A glutamine on one of the target's strands sat where the binder's loop and helix converged, with hydrophobic side chains and several acidic ones nearby. The target was a HicB family antitoxin of a type II toxin-antitoxin system from a Deltaproteobacteria bacterium, possibly a single domain of it.

Target sequence: MRQFLYPAILTLDEKDGGYVVTFPDIPEAITQGDTVEEALSEASDCLAEAIANRIVLGLPIPEASGRVREAYMIPLPGLMAAKAALYLAIQKTEITKAELAKKLECDEKKIDLLLDPSHVSDLTEIESALAVLKQRLVVGFQEAA

Starting minibinder, 63 residues: MKLRFFLRFPKFSRPVYLNRYPGDEAWYLSAPGFPEVRLSGKTPEERAAEAKAFARRVEEAAQ

In silico complex, binder last:
């Protein structure tokens, strides 16, 4: 089971104060916040943007490291995680968008929208597409840090 | 294939990018009107500090 929960490291910025955020698994995901709370909020947005860019560019989405000491674990926002799951499921099966659209009895453009990080998609449509690919979303929740 | 990523620093208004070129494992910082700078930090944290320092220089040069 693949989870979209990535370690982020907050490093105190002695010159400007506040925290610089890095993700060991995602080199391009860099941001900052004035407080821990702001840095974690920026980390979430930064992670989502980095994953969205990788999807648009057709790049690999790195697996999250599970062994990072003193890291904050940052979840990919829910809709983006669903789109990332669909993206990975398509890569795994190597199904074409045309073949997937045929199985879903929809336009190929619908598949493009489901994968489009900037489009607000219906979660049930993403779940239907994943089901055709023999994948399903598993949802958990926990106390905020 | 050249990769180019926008760097998000909420306190700065000028665009700064992180680039990677085919056949080169190094990362480069760029901004419109500025020479590219090769990142030299040995850890993600050191490279992030370099990126923020570059973004600050770009912001200050604009005013």
């Amino acid at each position: 089971m693949r989870q979209f929960l990535y370690p982020a490291i907050l490093t105190l910025d002695e010159k400007d104060g506040g925290y610089v955020v890095t993700f060991p698994d995602i080199p391009e995901a860099i941001t900052q916040g004035d407080t821990v709370e702001e840095a974690l909020s920026e980390a979430s947005d930064c992670l989502a943007e980095a994953i969205a860019n990788r999807i648009v560019l057709g790049l690999p989405i790195p697996e999250a490291s599970g062994r990072v000491r003193e890291a904050y674990m940052i979840p990919l926002p829910g809709l983006m995680a669903a789109k990332a799951a669909l993206y990975l499921a398509i890569q795994k099966t190597e199904i074409t968008k045309a073949e997937l659209a045929k199985k879903l009895e929809c336009d190929e453009k619908k598949i493009d929208l489901l994968l489009d990080p900037s489009h607000v998609s219906d979660l049930t449509e993403i779940e239907s597409a994943l089901a055709v690919l023999k994948q399903r979303l598993v949802v958990g929740f926990q106390e905020a840090a | 294939m050249k990769l180019r990523f926008f760097l998000r620093f909420p306190k700065f208004s000028r665009p700064v990018y992180l680039n990677r070129y085919p056949g080169d494992e190094a990362w480069y910082l760029s901004a419109p009107g500025f020479p590219e700078v090769r990142l030299s930090g040995k850890t993600p944290e050191e490279r992030a500090a370099e990126a923020k320092a570059f973004a600050r220089r770009v912001e200050e040069a604009a005013q």

All structures and outcomes here were computed, and none was checked by experiment.

That glutamine, Gln32, met Phe9, Pro10 and Lys11 from the binder's loop and Lys52 from its helix. The binder's Leu3 rested on the target's Leu59, and its Phe5 and Leu18 on Glu28. Each variant made one swap in the template, the best design up to that point, and was compared with it.

The first variant was Glu45→Arg, in the binder's helix, which tended to worsen predicted binding. The glutamate had rested against the target's Ile9, whereas the arginine variant could not be placed reliably on the target. That left no contacts from which to read a cause.

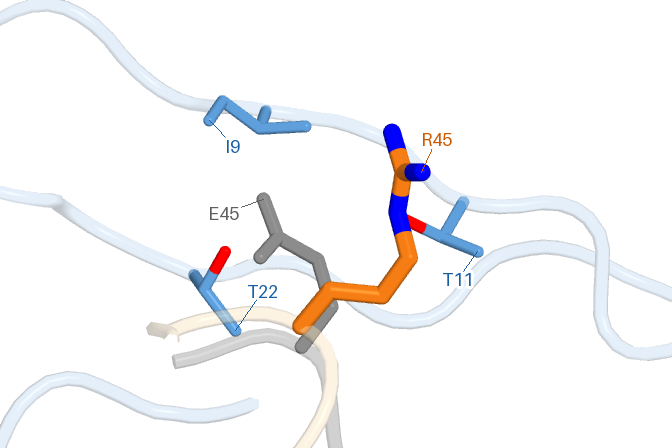
Glu45→Arg near the target's Ile9, Thr11 and Thr22, with the old side chain gray, the new one orange and target residues blue. Dashes in these pictures mark polar contacts in a single prediction; a bond that most other predictions lack is treated as absent in the text.

With Glu45→Gln, the binder was predicted to bind about as before. The glutamine only grazed the target's Ile9, Thr11 and Thr22. An amide keeps the shape of glutamate without its charge, so the charge seemed to contribute little here. The template stayed unchanged.

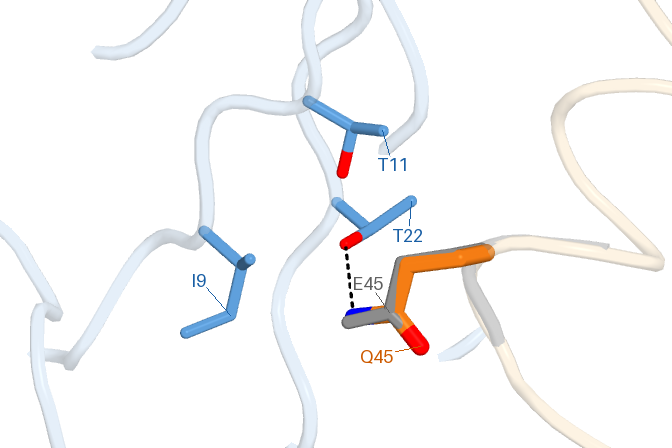
Glu45→Gln beside the target's Ile9, Thr11 and Thr22.

Further along the helix, Lys52→Leu boosted predicted binding. The lysine had formed salt bridges with the target's Asp13 and Asp16 and a hydrogen bond to Gln32. Leucine gave these up and packed on Val20, while the binder's Trp27 gained contact with Glu28. Covering a hydrophobic strand residue was probably worth more than polar pairings that compete with water. This variant became the template.

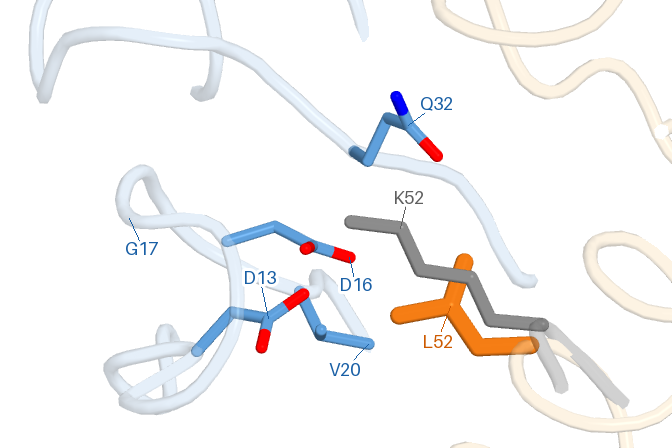
Lys52→Leu among the target's Asp13, Asp16, Val20 and Gln32.

Next came Lys11→Tyr in the binder's loop, which worsened modelled binding sharply. The lysine had lain against the target's Gln32 and hydrogen-bonded to the backbone of Asp16 and Gly17. A rigid, neutral ring would struggle to replace that flexible, charged reach, although no dependable complex emerged to confirm this.

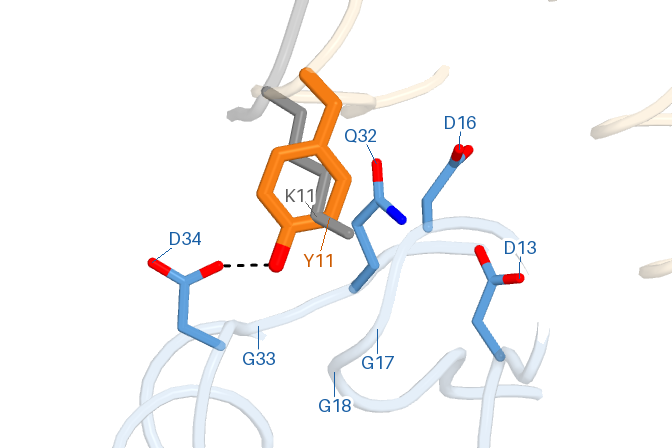
Lys11→Tyr near the target's Asp16, Gly17, Gln32 and Asp34.

With Glu45→Ser, the binder was expected to bind less readily. Where the glutamate had only skimmed the target in this template, serine hydrogen-bonded to Thr11. The binder's Ala48 also gained contact with Thr22, and its Leu52 with Asp13. These gains did not explain the decline, though serine's weak preference for helices might have contributed.

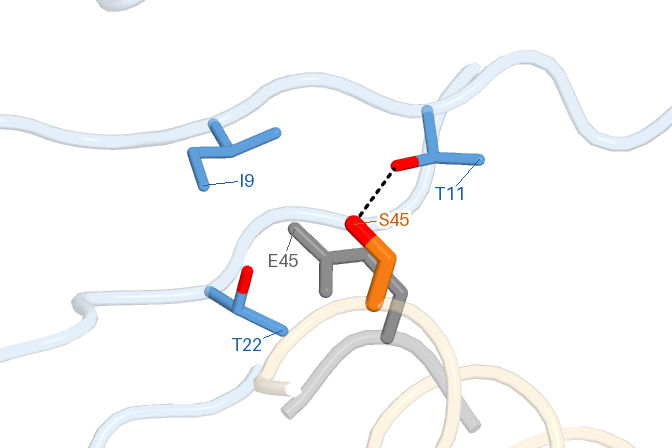
Glu45→Ser beside the target's Ile9, Thr11 and Thr22.

In another binder loop, Trp27→Arg greatly reduced predicted binding. The tryptophan had packed on the target's Pro27 and Glu28, and without it the complex had no trustworthy arrangement. Arginine might look a natural partner for Glu28, but the result suggested that this spot needed the broad ring surface, which suits packing against proline.

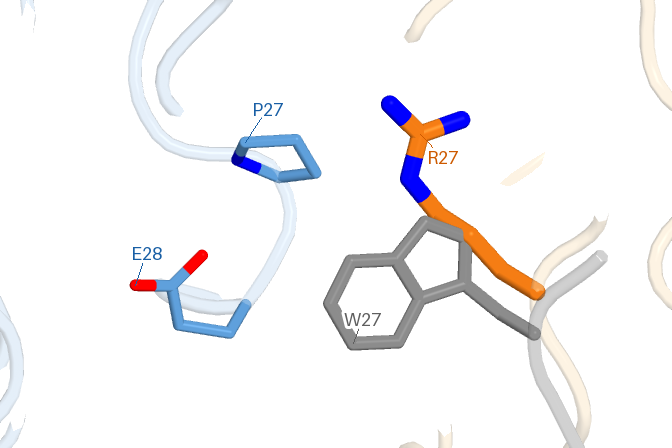
Trp27→Arg at the target's Pro27 and Glu28.

The following variant, Phe12→Ser, made computed binding far worse. This loop phenylalanine had merely brushed the target's Gln32, and serine made no lasting contact. However, the binder's neighbouring Lys11 lost its hydrogen bonds to the backbone of Asp16 and Gly17. The ring may have mattered mainly by holding the binder's loop in shape.

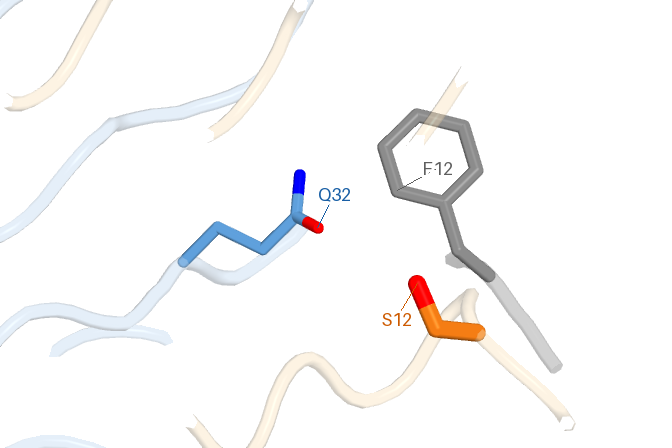
Phe12→Ser near the target's Gln32.

With Lys11→Leu, the binder was predicted to bind much less readily. Leucine packed on the target's Gln32 and Asp34, and its backbone hydrogen-bonded to Gln32, but the bonds to Asp16 and Gly17 were gone. New packing by the binder's Leu7 and Leu52 did not compensate. Taken with the tyrosine variant, this suggested that a positive side chain suited these acidic surroundings better than a neutral, bulky one.

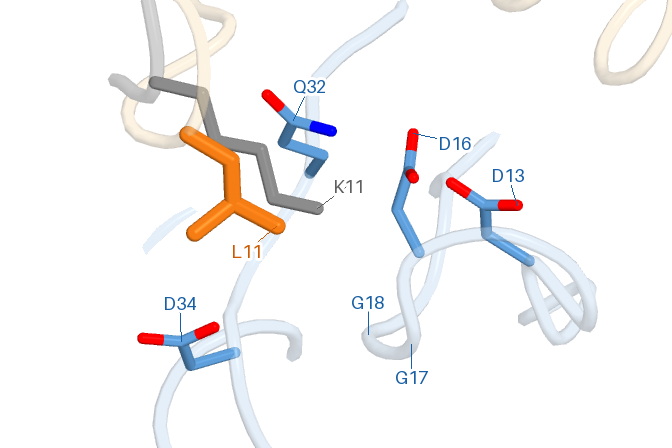
Lys11→Leu among the target's Asp16, Gly17, Gln32 and Asp34.

In the same loop, Arg8→Asp cut predicted binding heavily. Arginine had formed salt bridges with Glu42 and Glu49 on a target helix. Aspartate kept the backbone hydrogen bond to Thr31 but put a negative charge close to Glu42. Trading attraction for repulsion was the likely cause, despite extra packing by the binder's Leu7, Leu18 and Pro44.

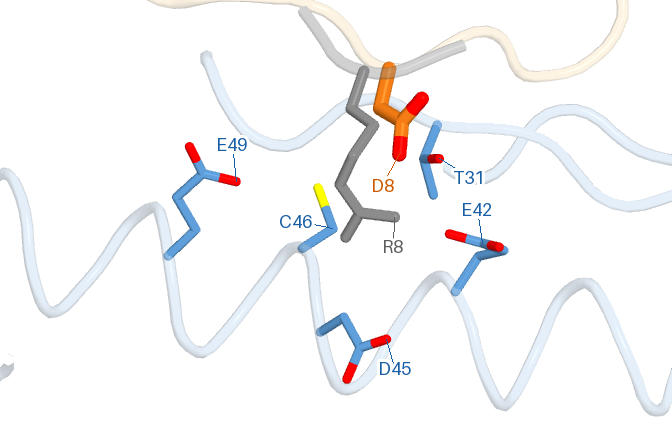
Arg8→Asp near the target's Thr31, Glu42 and Glu49.

Back in the binder's helix, Ala49→Leu improved modelled binding greatly. Alanine had made no consistent contact, while leucine reached the target's Asp13 and Val20. Around it, the binder's Glu45 packed on Thr11, Ala48 on Val20 and Leu52 on Gln32. The larger side chain apparently filled a gap between helix and sheet, outweighing the loss of Lys11's hydrogen bonds to the target's Asp16 and Gly17. This became the template.

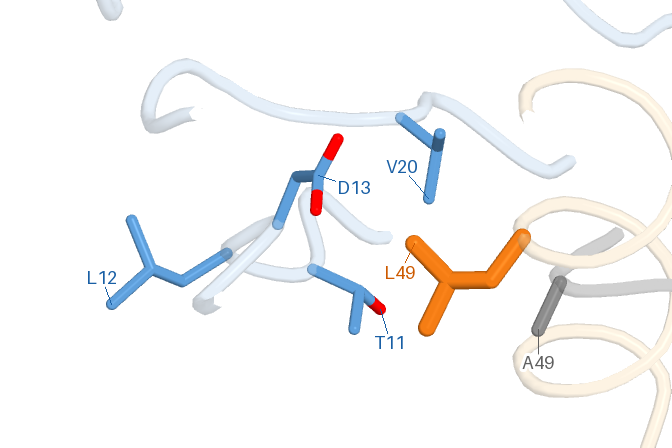
Ala49→Leu against the target's Thr11, Asp13 and Val20.

With Leu49→Ile, the binder was expected to bind much as the template did. Isoleucine kept the target's Val20 but not Asp13, which the binder's Leu52 picked up, and Glu45 lost its packing on Thr11. Hydrophobic bulk on Val20 seemed to matter more than where the side chain branched. Leucine was retained.

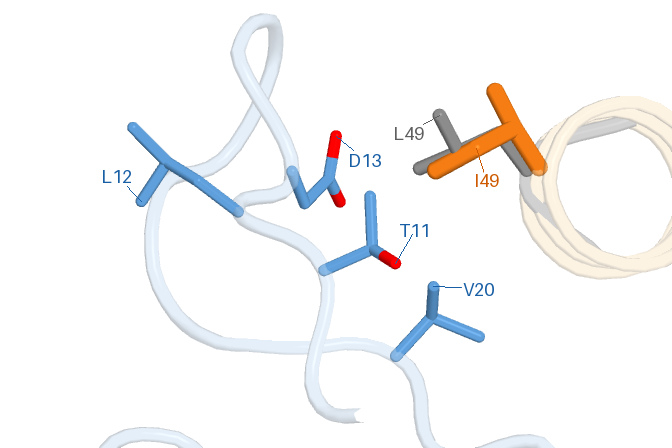
Leu49→Ile against the target's Thr11, Asp13 and Val20.

Toward the far end of the helix, Arg56→Ser did not appreciably alter predicted binding. Arginine had packed and formed a salt bridge with the target's Asp16, and serine held no regular contact. The binder's Lys11 also lost a salt bridge with Asp34. Neither pairing appeared essential in this template, which was kept.

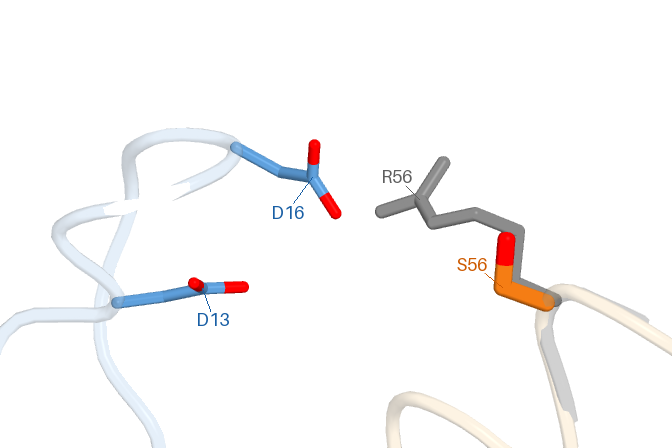
Arg56→Ser near the target's Asp13 and Asp16.

The charge reversal Arg56→Glu tended to leave computed binding alone. It replaced the salt bridge with a like charge near the target's Asp16. The binder's Lys11 again lost Asp34, while Leu52 gained Asp13. Position 56 was perhaps exposed enough for water to screen either charge. Arginine stayed.

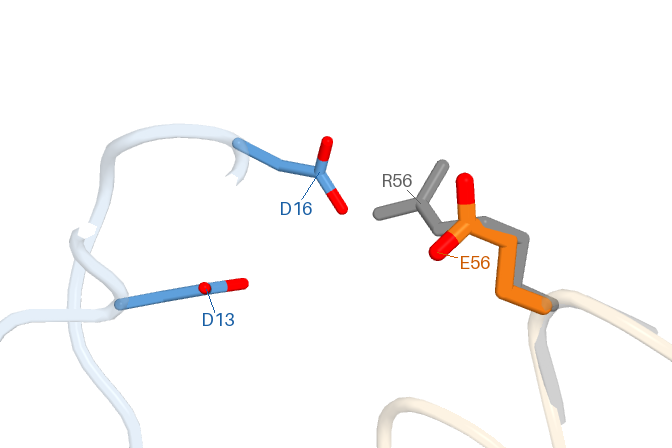
Arg56→Glu near the target's Asp13 and Asp16.

With Ala48→Gly, the binder was predicted to bind more readily. Alanine had packed on the target's Val20, whereas glycine only grazed Val20, Thr22 and Ile30. Elsewhere the binder's Phe5 gained Leu57 and its Pro44 gained Pro24, Glu45 moved from Thr11 to Ile9, and Leu49 lost Asp13. Glycine usually destabilizes a helix, but removing the methyl group may have let this one settle more comfortably on the sheet. The variant became the template.

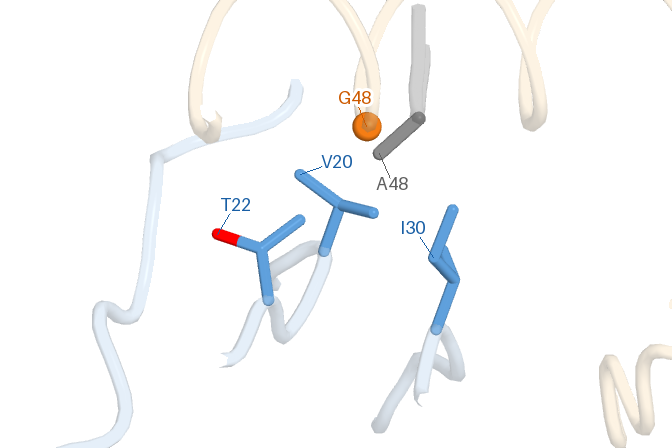
Ala48→Gly facing the target's Val20, Thr22 and Ile30.

On the binder's second strand, Leu18→Arg reduced predicted binding severely. Leucine had packed on the target's Glu28. Arginine instead lay on Pro27 and Ile30 and hydrogen-bonded to the backbone of Pro27, with no salt bridge to Glu28. The binder's Met1 lost Leu57, and its Pro44 lost Pro24. A long, charged side chain among nonpolar neighbours probably disturbed the wider fit.

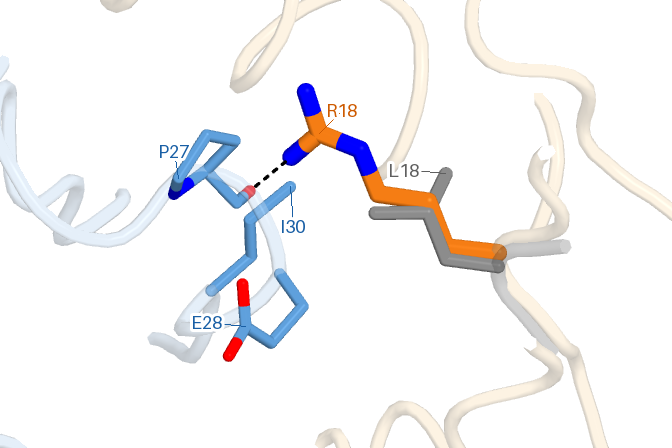
Leu18→Arg near the target's Pro27, Glu28 and Ile30.

Leu49→Ile, now alongside Gly48, left modelled binding about where it was. Both side chains packed on the target's Thr11 and Val20, which supported the inference that either shape could fill the space. The template kept leucine.

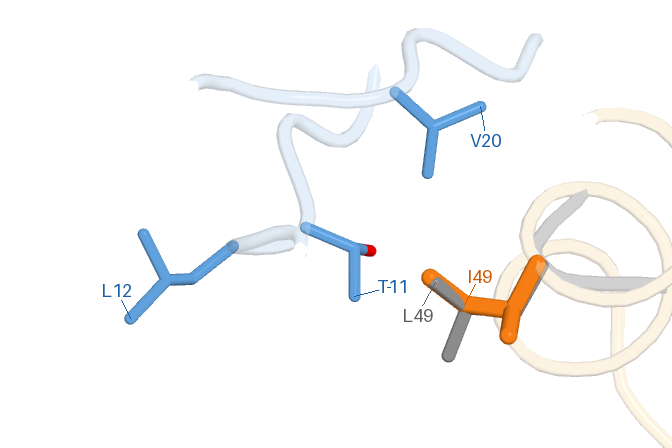
Leu49→Ile against the target's Thr11, Leu12 and Val20.

With Pro44→Ser in the binder's helix, the design was expected to bind about as before. Proline's packing on the target's Pro24 gave way to a hydrogen bond with Thr22. One modest contact seemingly offset the other, and the swap was not carried forward.

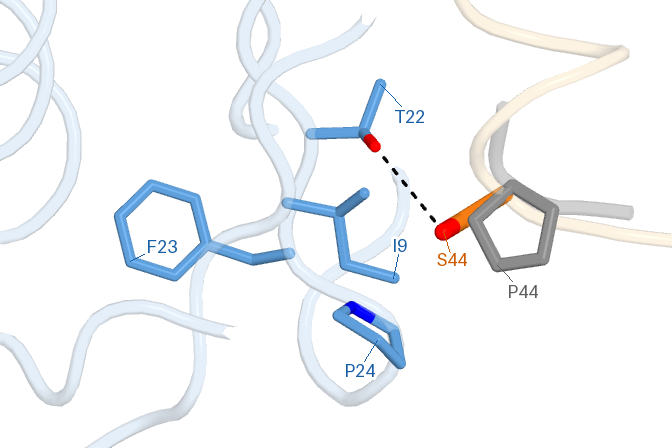
Pro44→Ser beside the target's Thr22 and Pro24.

In this binder, Glu45→Trp made little difference to predicted binding. Glutamate had packed on the target's Ile9, and tryptophan covered both Ile9 and Thr11, yet the added surface brought no evident benefit. Glutamate remained.

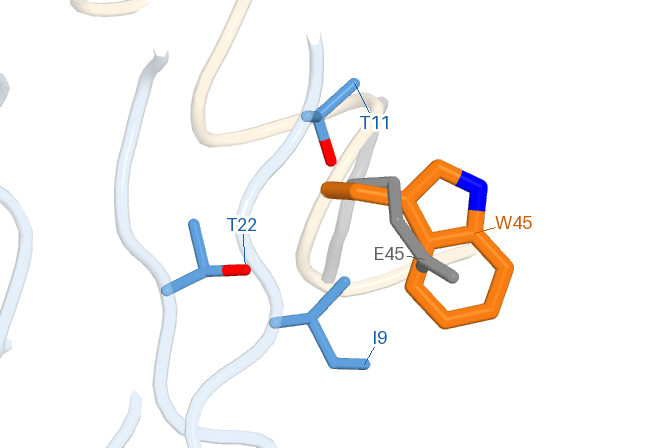
Glu45→Trp over the target's Ile9, Thr11 and Thr22.

The best design overall was therefore the template carrying Lys52→Leu, Ala49→Leu and Ala48→Gly. Its interface was modelled with confidence, and its predicted binding was far better than that of the starting design.

Final sequence: MKLRFFLRFPKFSRPVYLNRYPGDEAWYLSAPGFPEVRLSGKTPEERGLEALAFARRVEEAAQ

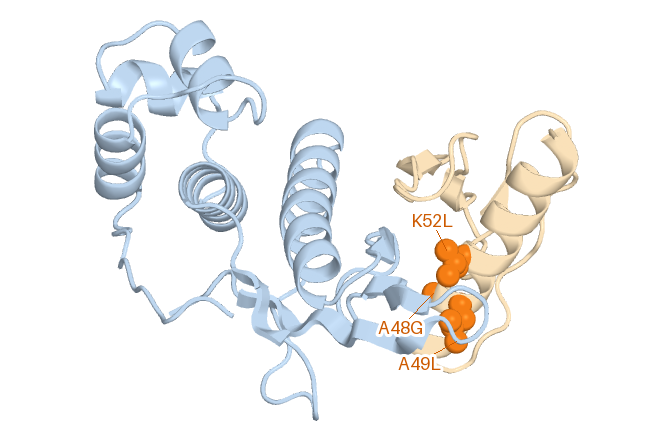
The whole final complex, with the target pale blue, the binder pale orange and the side chains that differ from the start as orange spheres.

For this target, the predictions favored a binder helix with a hydrophobic face over the strand residue Val20: leucine or isoleucine at binder position 49, leucine at 52, and glycine beside them at 48. They also favored positive side chains in the binder's loop, with Arg8 near the target's Glu42 and Glu49, and Lys11 lying across Gln32 toward Asp16. That loop seemed to need Phe12 for support, and the binder's Trp27 and Leu18 supplied nonpolar packing around the target's Pro27 and Glu28. The binder's Phe5, Phe9 and Pro10 stayed in the interface but were never varied.

The swaps the predictions disfavored most were an acid at binder position 8, tyrosine or leucine at 11, serine at 12, and arginine at 18 or 27. Position 45 accepted glutamine or tryptophan but not arginine or serine, while 44 took serine and 56 took either serine or glutamate. Extra hydrogen bonds and salt bridges were an unreliable guide, and the largest predicted gain came from adding hydrophobic bulk against the target's sheet.